Interviewer: The target is a bacterial NTPase: MGGNLLITGRPGVGKTTVLRKVADHFGSGAIGFLTEEIREQGKRVGFKVSTLDGREGLLAHVDVSSPYRVGRYGVLVSDFELVAVDPLFRQLNEARLVILDEIGKMELYSKKFVELIFTLLDHPIPLLASITERPHPLADAIKQRPDVELIAVSPSNRNHLPERLVGRLEKMLKV

The starting minibinder is: DESAIEEFKRRLRELLREARENGLPDAEVWSKFYDLFEEFKKSNKGVEFFENDDDFFKFMLDFIKEEEAKR

Predicted structure:
Amino acid sequence: MGGNLLITGRPGVGKTTVLRKVADHFGSGAIGFLTEEIREQGKRVGFKVSTLDGREGLLAHVDVSSPYRVGRYGVLVSDFELVAVDPLFRQLNEARLVILDEIGKMELYSKKFVELIFTLLDHPIPLLASITERPHPLADAIKQRPDVELIAVSPSNRNHLPERLVGRLEKMLKV
Amino acid sequence: DESAIEEFKRRLRELLREARENGLPDAEVWSKFYDLFEEFKKSNKGVEFFENDDDFFKFMLDFIKEEEAKR
Repeated sequence: MGGNLLITGRPGVGKTTVLRKVADHFGSGAIGFLTEEIREQGKRVGFKVSTLDGREGLLAHVDVSSPYRVGRYGVLVSDFELVAVDPLFRQLNEARLVILDEIGKMELYSKKFVELIFTLLDHPIPLLASITERPHPLADAIKQRPDVELIAVSPSNRNHLPERLVGRLEKMLKV
Repeated sequence: DESAIEEFKRRLRELLREARENGLPDAEVWSKFYDLFEEFKKSNKGVEFFENDDDFFKFMLDFIKEEEAKR
């Protein structure tokens, strides 16, 4: 059974920090991406995606005109696919594990990303990802899979989670 | 047109049945759902029924739940 570890939690609880710490531990053995806020004058105006191998792209922004919207943010689906999704399909057979932040509403507008997620869930490669806590039909279906372990991030556990997740992932990689 | 939506639902039910009978992986099933929805948008006035992809995903989830309840 492949290892699918998904973390949830409220925005700002520390999910990205947990994932970054795990990614730092595994170095070049991990592929994937993280999502960060873009702020201007203290206001959140968008989101960028940063791949673990150092590429960046705009995921969503208040000034973007797009048929794909989350709140006041237009989602640049094609740019997200080019920067973050397409390379992962090419890198999958050479990687030791995949780390994704986030399986969320913005990213789930991408058909390619949905295909990638279900490919990874069925693949023996270990997967560590954050997934939206907010209701979403596809995200909720993923959370219900018997091969998915869902871990809630909270202020009380977030400082210990990276070490625990590293230990879990190292055990999966020994096989 | 209501007949277009009912035809779309019929096609979705058929796809779900074929996927379960043939044991299709989830990646392939969801890929086929996206293709069917895109085809519907191009061929019909589905834009009026599905204003955004959230409405599409909610429709899909509700439909899947209804089909599972029949088992």

Where do they meet?

Designer: Every structure and binding outcome here is computed by a prediction model, not measured. The binder's second and third helices cover a hydrophobic patch of the target, formed by V114, F118, P137 and L138. Around it, the binder's D26, D35 and D54 make salt bridges with the target's R145, K111 and K105, respectively.

Interviewer: The first round changes S to H at position 31, in the binder's second helix. The serine rests against the target's E115 and hydrogen-bonds to it. Does binding rise?

Designer: No, predicted binding stays flat. H31 leaves E115 and lies against the target's K111, perhaps an even trade. We keep the serine.

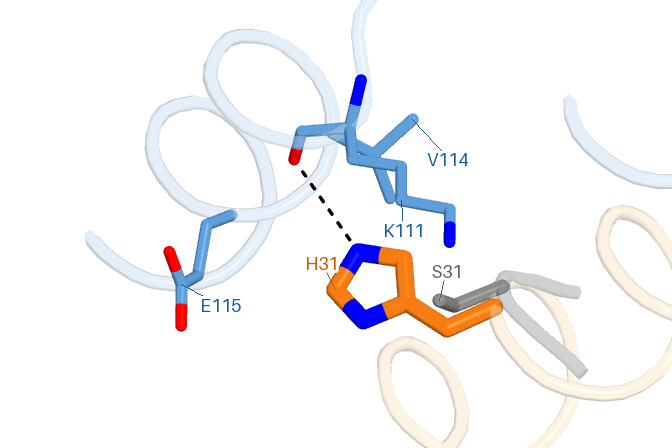
S to H at position 31 near the target's K111, V114 and E115, with the old binder overlaid on the new pose, the old side chain gray, the new one orange and target residues blue. In every panel, a dashed line is a polar contact in that particular model; the description keeps to bonds found in a majority of the models.

Interviewer: Take D to E at position 53, in the third helix, where the aspartate touches the target's Y109. How does that affect the bound state?

Designer: It is strongly stabilised in the model, and this becomes the working design. E53 still touches Y109, so the contacts alone don't explain the gain. The extra methylene may let it settle against the ring more comfortably while keeping its charge.

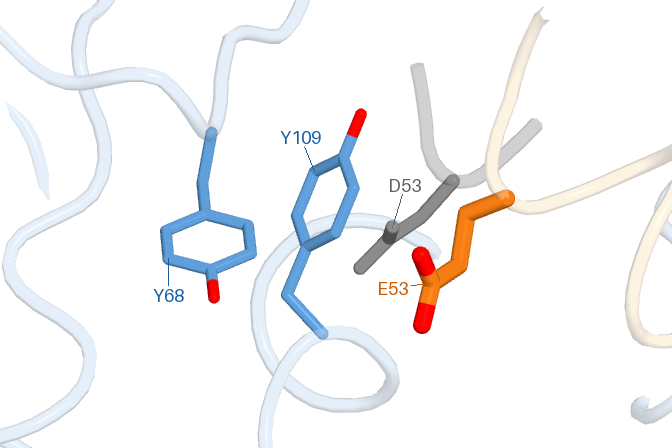
D to E at position 53, beside the target's Y68 and Y109.

Interviewer: Now E to D at position 21, S to R at 31 and Y to F at 34. E21, in the first helix, has no stable target contact, S31 bonds to the target's E115, and Y34 lies against its K111 and V114. What do these do to binding?

Designer: They enhance predicted binding, and all three carry forward. R31 forms a salt bridge with E115, F34 keeps the tyrosine's partners, and D21 makes no lasting contact. The binder's D35 loses its bridge to K111. The new charge pair may help, but no single change can take the credit.

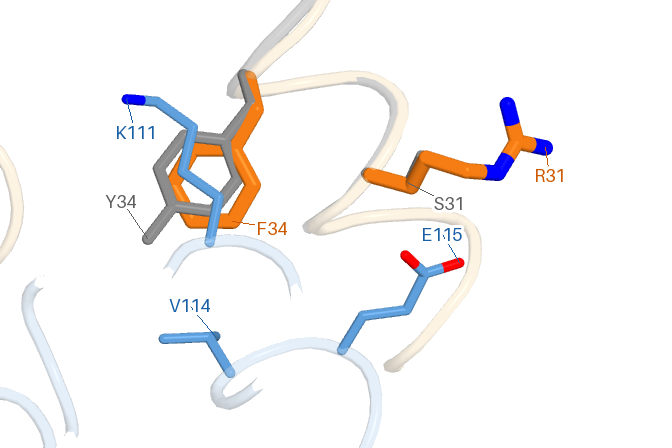
Y to F at position 34 and S to R at 31, with the target's K111, V114 and E115.

Interviewer: A27, in the second helix, sits against the target's F118 and T119. Would ordering A to S at position 27 give me a better binder?

Designer: No, a worse one is expected, so alanine stays. S27 keeps both neighbours and also touches the target's E115. A hydroxyl is probably costly to bury beside an aromatic ring.

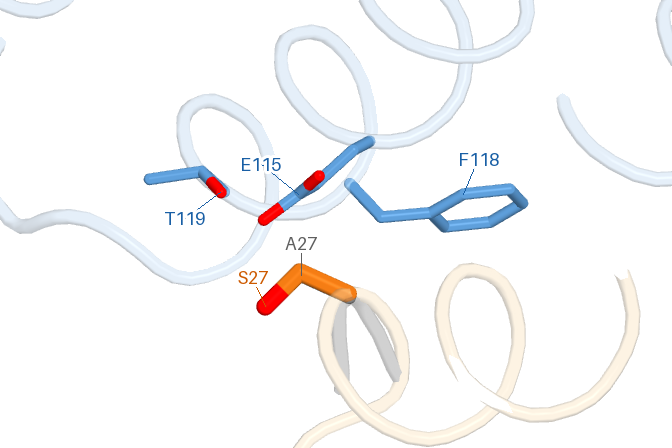
A to S at position 27, with the target's E115, F118 and T119.

Interviewer: What does E to I at position 53 do to affinity? The glutamate leans on the target's Y109.

Designer: It lowers predicted affinity, and we keep glutamate. Isoleucine still touches Y109, so contact alone is not enough. Since aspartate also does worse, length and charge may both matter here.

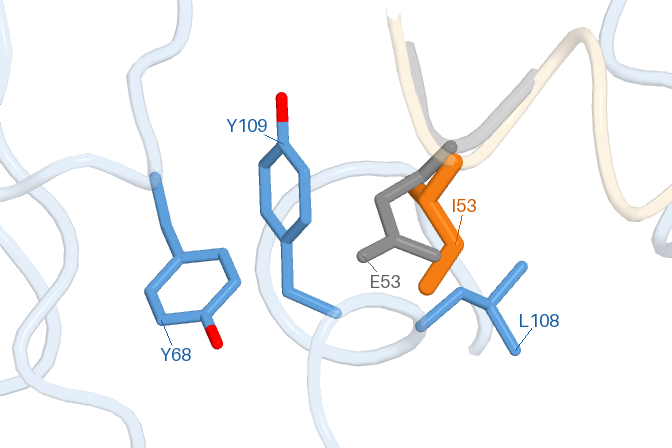
E to I at position 53, near the target's Y68, L108 and Y109.

Interviewer: In the third helix, take D to E at position 54, F to M at 56 and K to A at 65. D54 pairs with the target's K105 and touches P137, while the other two have no steady partner. Better, worse or tie?

Designer: Better, by prediction, and this is the new working design. E54 keeps both contacts and adds the target's H136, M56 reaches K111, and A65 stays uninvolved. The binder's E53 gains a salt bridge to K111, while W30 loses touch with V114. Flexible side chains may fit this edge better, though their contributions can't be separated.

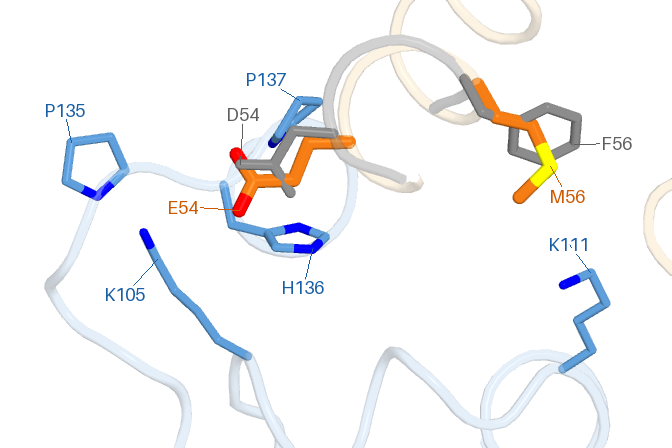
D to E at position 54 and F to M at 56, with the target's K105, K111, H136 and P137.

Interviewer: Consider W to F at position 30, F to V at 40 and K to A at 58. W30 presses on the target's F118 and L138, F40 has no stable target contact, and K58 touches P137. Does binding rise?

Designer: No, predicted binding falls sharply, and we take none of them. F30 keeps both partners and adds V114, A58 still meets P137, and V40 remains off the interface. The binder's L61 gains the target's L138, but M56 loses K111. All three side chains shrink, which could loosen the interface or the binder's own core.

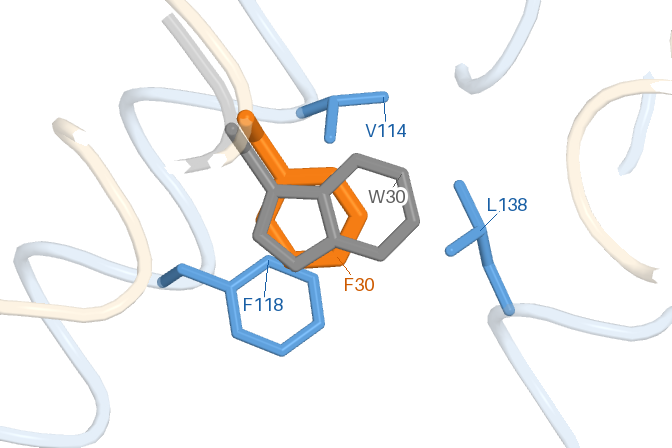
W to F at position 30, among the target's V114, F118 and L138.

Interviewer: Next come R to I at position 31, F to W at 34 and F to L at 57. On the target, R31 pairs with E115, F34 touches K111 and V114, and F57 touches V114, H136 and L138. How would you characterise the bound state?

Designer: Greatly destabilised in the model, so the working design stands. The binder shifts: I31 meets K111 and V114, W34 spans L108, Y109 and H136 to L138, and L57 moves to P135 through P137 and D140. The salt bridges from position 31 to E115 and from the binder's D26 to R145 disappear. The new contacts apparently cannot replace the original fit.

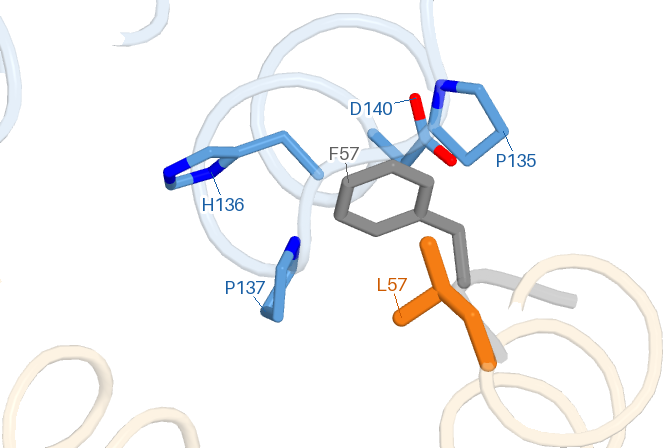
F to L at position 57 near the target's P135, H136, P137 and D140, with the old binder overlaid on the new pose.

Interviewer: Explain what W to F at position 30 does alone, given that tryptophan sits on the target's F118 and L138.

Designer: It severely impairs predicted binding, so W30 stays. F30 again touches V114, F118 and L138, but the smaller ring probably fills this hydrophobic patch less completely. This change is enough for a large loss without its earlier companions.

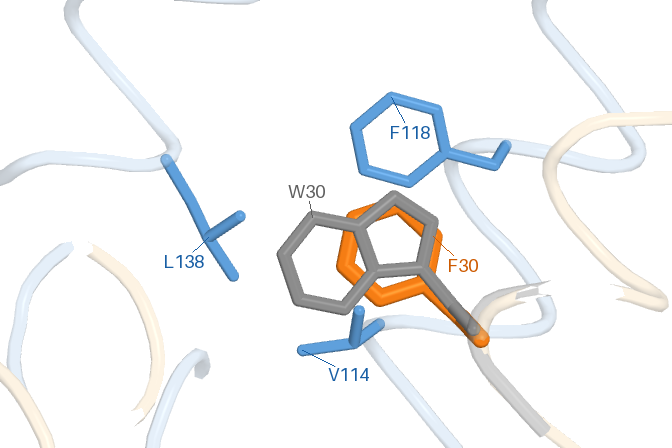
W to F at position 30 alone, with the target's V114, F118 and L138.

Interviewer: Would E to D at position 18 give me a better binder? That first-helix glutamate has no steady target contact.

Designer: No, an equivalent one is predicted. Aspartate keeps the charge and finds no partner either, so we leave E18.

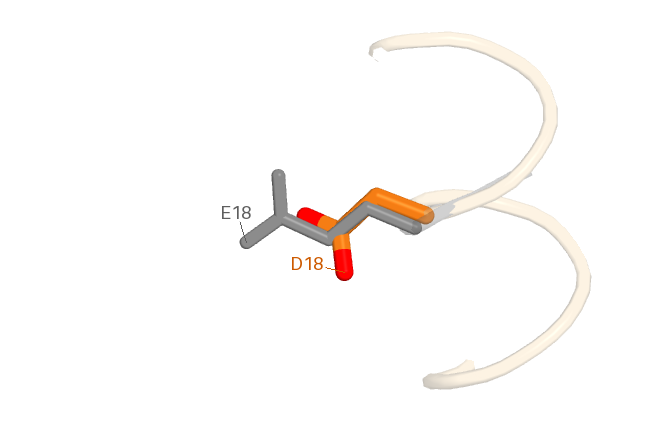
E to D at position 18, with no target residue close enough to draw.

Interviewer: Take D to R at position 26, D to N at 35 and E to D at 53. D26 touches the target's F118 and pairs with R145, though it is near the like-charged D122. D35 has no stable partner, and E53 engages Y109 and K111. What happens to affinity?

Designer: Predicted affinity drops steeply, and the changes are discarded. The model cannot place the binder reliably, so I can't describe new contacts. Arginine might repel R145, and shortening E53 reverses an earlier gain.

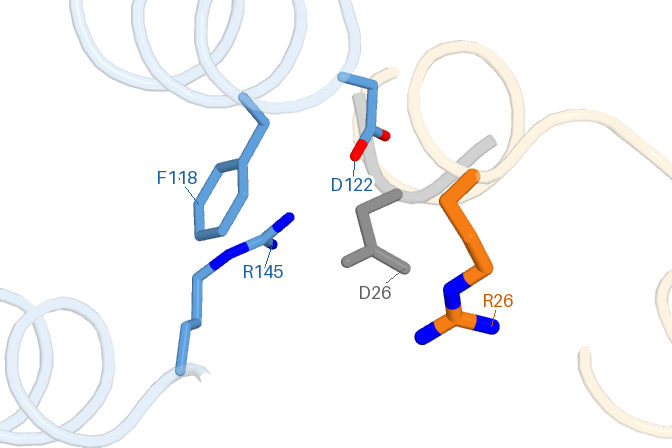
D to R at position 26 near the target's F118, D122 and R145, with the variant overlaid on the earlier pose.

Interviewer: Now P to M at position 25, D to F at 26 and A to L at 27. P25, in a loop, grazes the target's D122, D26 meets F118 and R145, and A27 meets F118 and T119. Which tag fits: better, worse or tie?

Designer: Worse, by a wide predicted margin, and we keep the working design. The binder's placement is uncertain. Added bulk may crowd F118, and phenylalanine cannot make the salt bridge to R145.

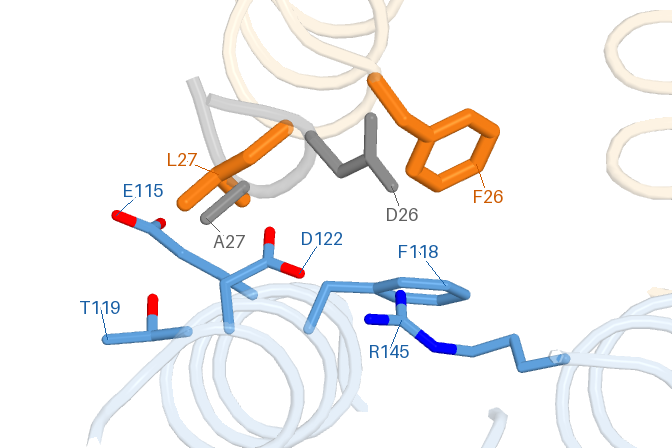
A to L at position 27 and D to F at 26, with the target's F118, T119, D122 and R145.

Interviewer: Does binding rise after R to K at position 31, E to M at 38 and E to A at 53? R31 pairs with the target's E115, E38 only brushes K111, and E53 engages Y109 and K111.

Designer: No, it is predicted to fall a long way, with no dependable pose, so none carries forward. Losing E53's reach and charge is a plausible cause, but the other changes may contribute.

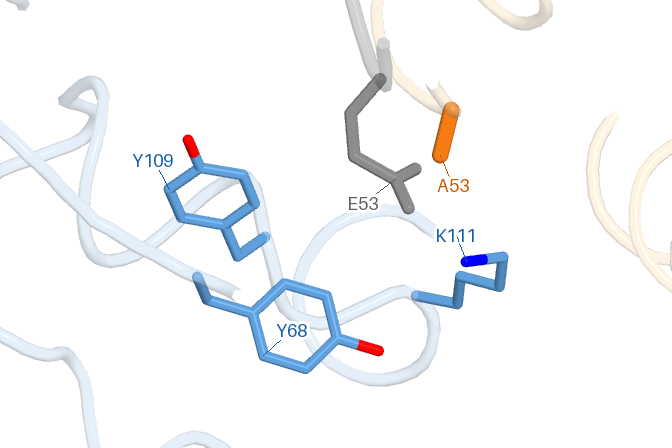
E to A at position 53 near the target's Y68, Y109 and K111, with the variant overlaid on the earlier pose.

Interviewer: K42, in the second helix, makes no lasting target contact. How does K to A at position 42 affect the bound state?

Designer: The modelled bound state is essentially unaltered, presumably because alanine also stays off the interface. We retain lysine.

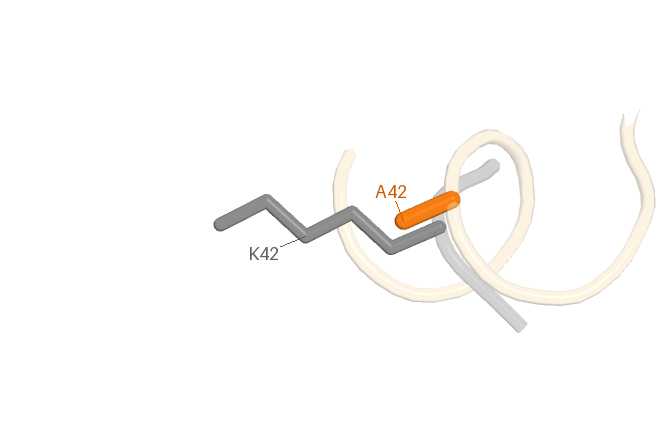
K to A at position 42, with no target residue within drawing range.

Interviewer: Explain the effect of D to W at position 26, A to N at 27 and R to H at 31. D26 and R31 pair with the target's R145 and E115, and A27 nestles against F118 and T119.

Designer: They greatly impair predicted binding and leave the pose unresolved, so we drop them. Both charge pairs are probably lost, while larger residues may crowd F118. Histidine matched serine at 31 earlier, but here it replaces arginine, and its share is unknown.

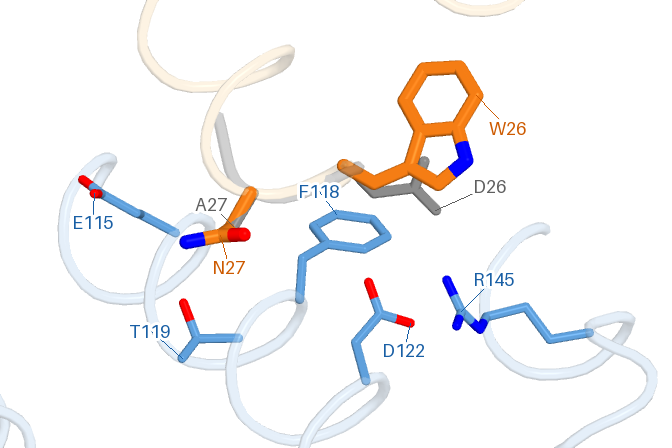
D to W at position 26 and A to N at 27 near the target's F118, T119 and R145, with the variant overlaid on the earlier pose.

Interviewer: Would ordering K to V at position 58 get me a better binder? That third-helix lysine lies against the target's P137.

Designer: No, the prediction is a worse binder, so lysine stays. V58 still touches P137, and the binder's F57 now does too, which doesn't explain the loss. Valine's branched side chain may suit the helix less well.

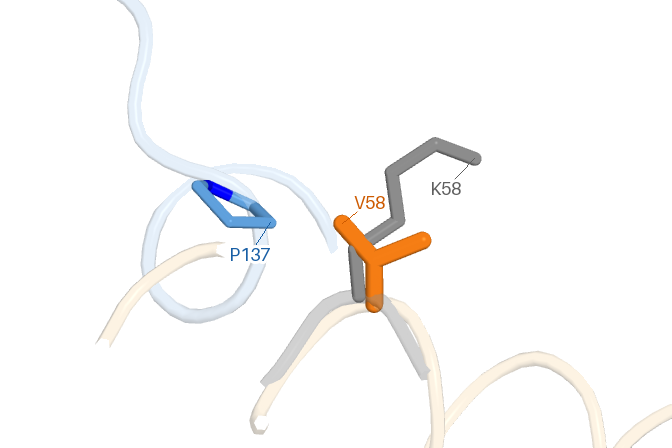
K to V at position 58, beside the target's P137.

Interviewer: And D to E at position 55, a third-helix residue with no steady target contact? What does that do to affinity?

Designer: Nothing meaningful; predicted affinity holds steady. Glutamate finds no partner either, and we keep D55.

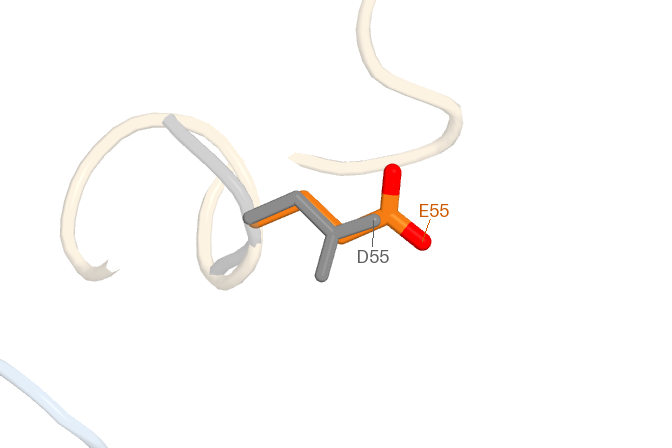
D to E at position 55, with no target residue near enough to show.

Interviewer: Which design is best overall?

Designer: The one from round six, with D21, R31, F34, E53, E54, M56 and A65. It has a confidently modelled interface and is predicted to bind far better than the start.

Its sequence is: DESAIEEFKRRLRELLREARDNGLPDAEVWRKFFDLFEEFKKSNKGVEFFENEEDMFKFMLDFIAEEEAKR

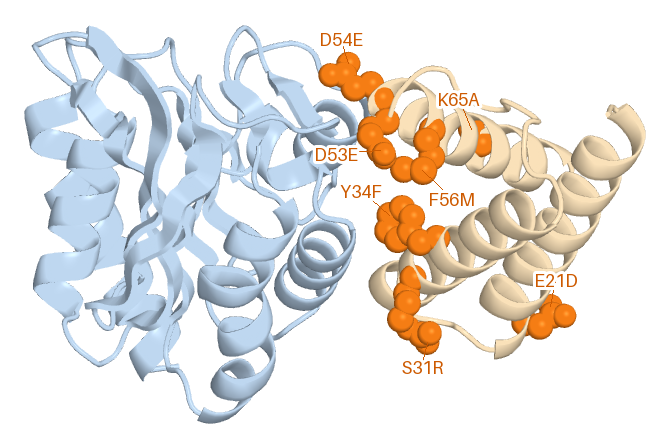
The final complex, with the target pale blue, the binder pale orange and side chains that differ from the start as orange spheres.

Interviewer: What does this target want from a binder?

Designer: The predictions favor a hydrophobic centre with matched charges around it. Single changes support tryptophan at binder position 30 against the target's F118 and L138, small nonpolar alanine at 27 against F118 and T119, glutamate at 53 beside Y109 and K111, and lysine at 58 by P137.

With less direct evidence, they favor the binder's F34, F57 and L61 covering the rest of the patch, M56 against the target's K111, and salt bridges from D26, R31 and E54 to the target's R145, E115 and K105.

They argue against a smaller ring at 30, serine at 27, valine at 58, and shortening or neutralising E53. Bulky replacements around 26 and 27 also fare poorly, though only in combination. The single changes away from the interface offer no predicted gain.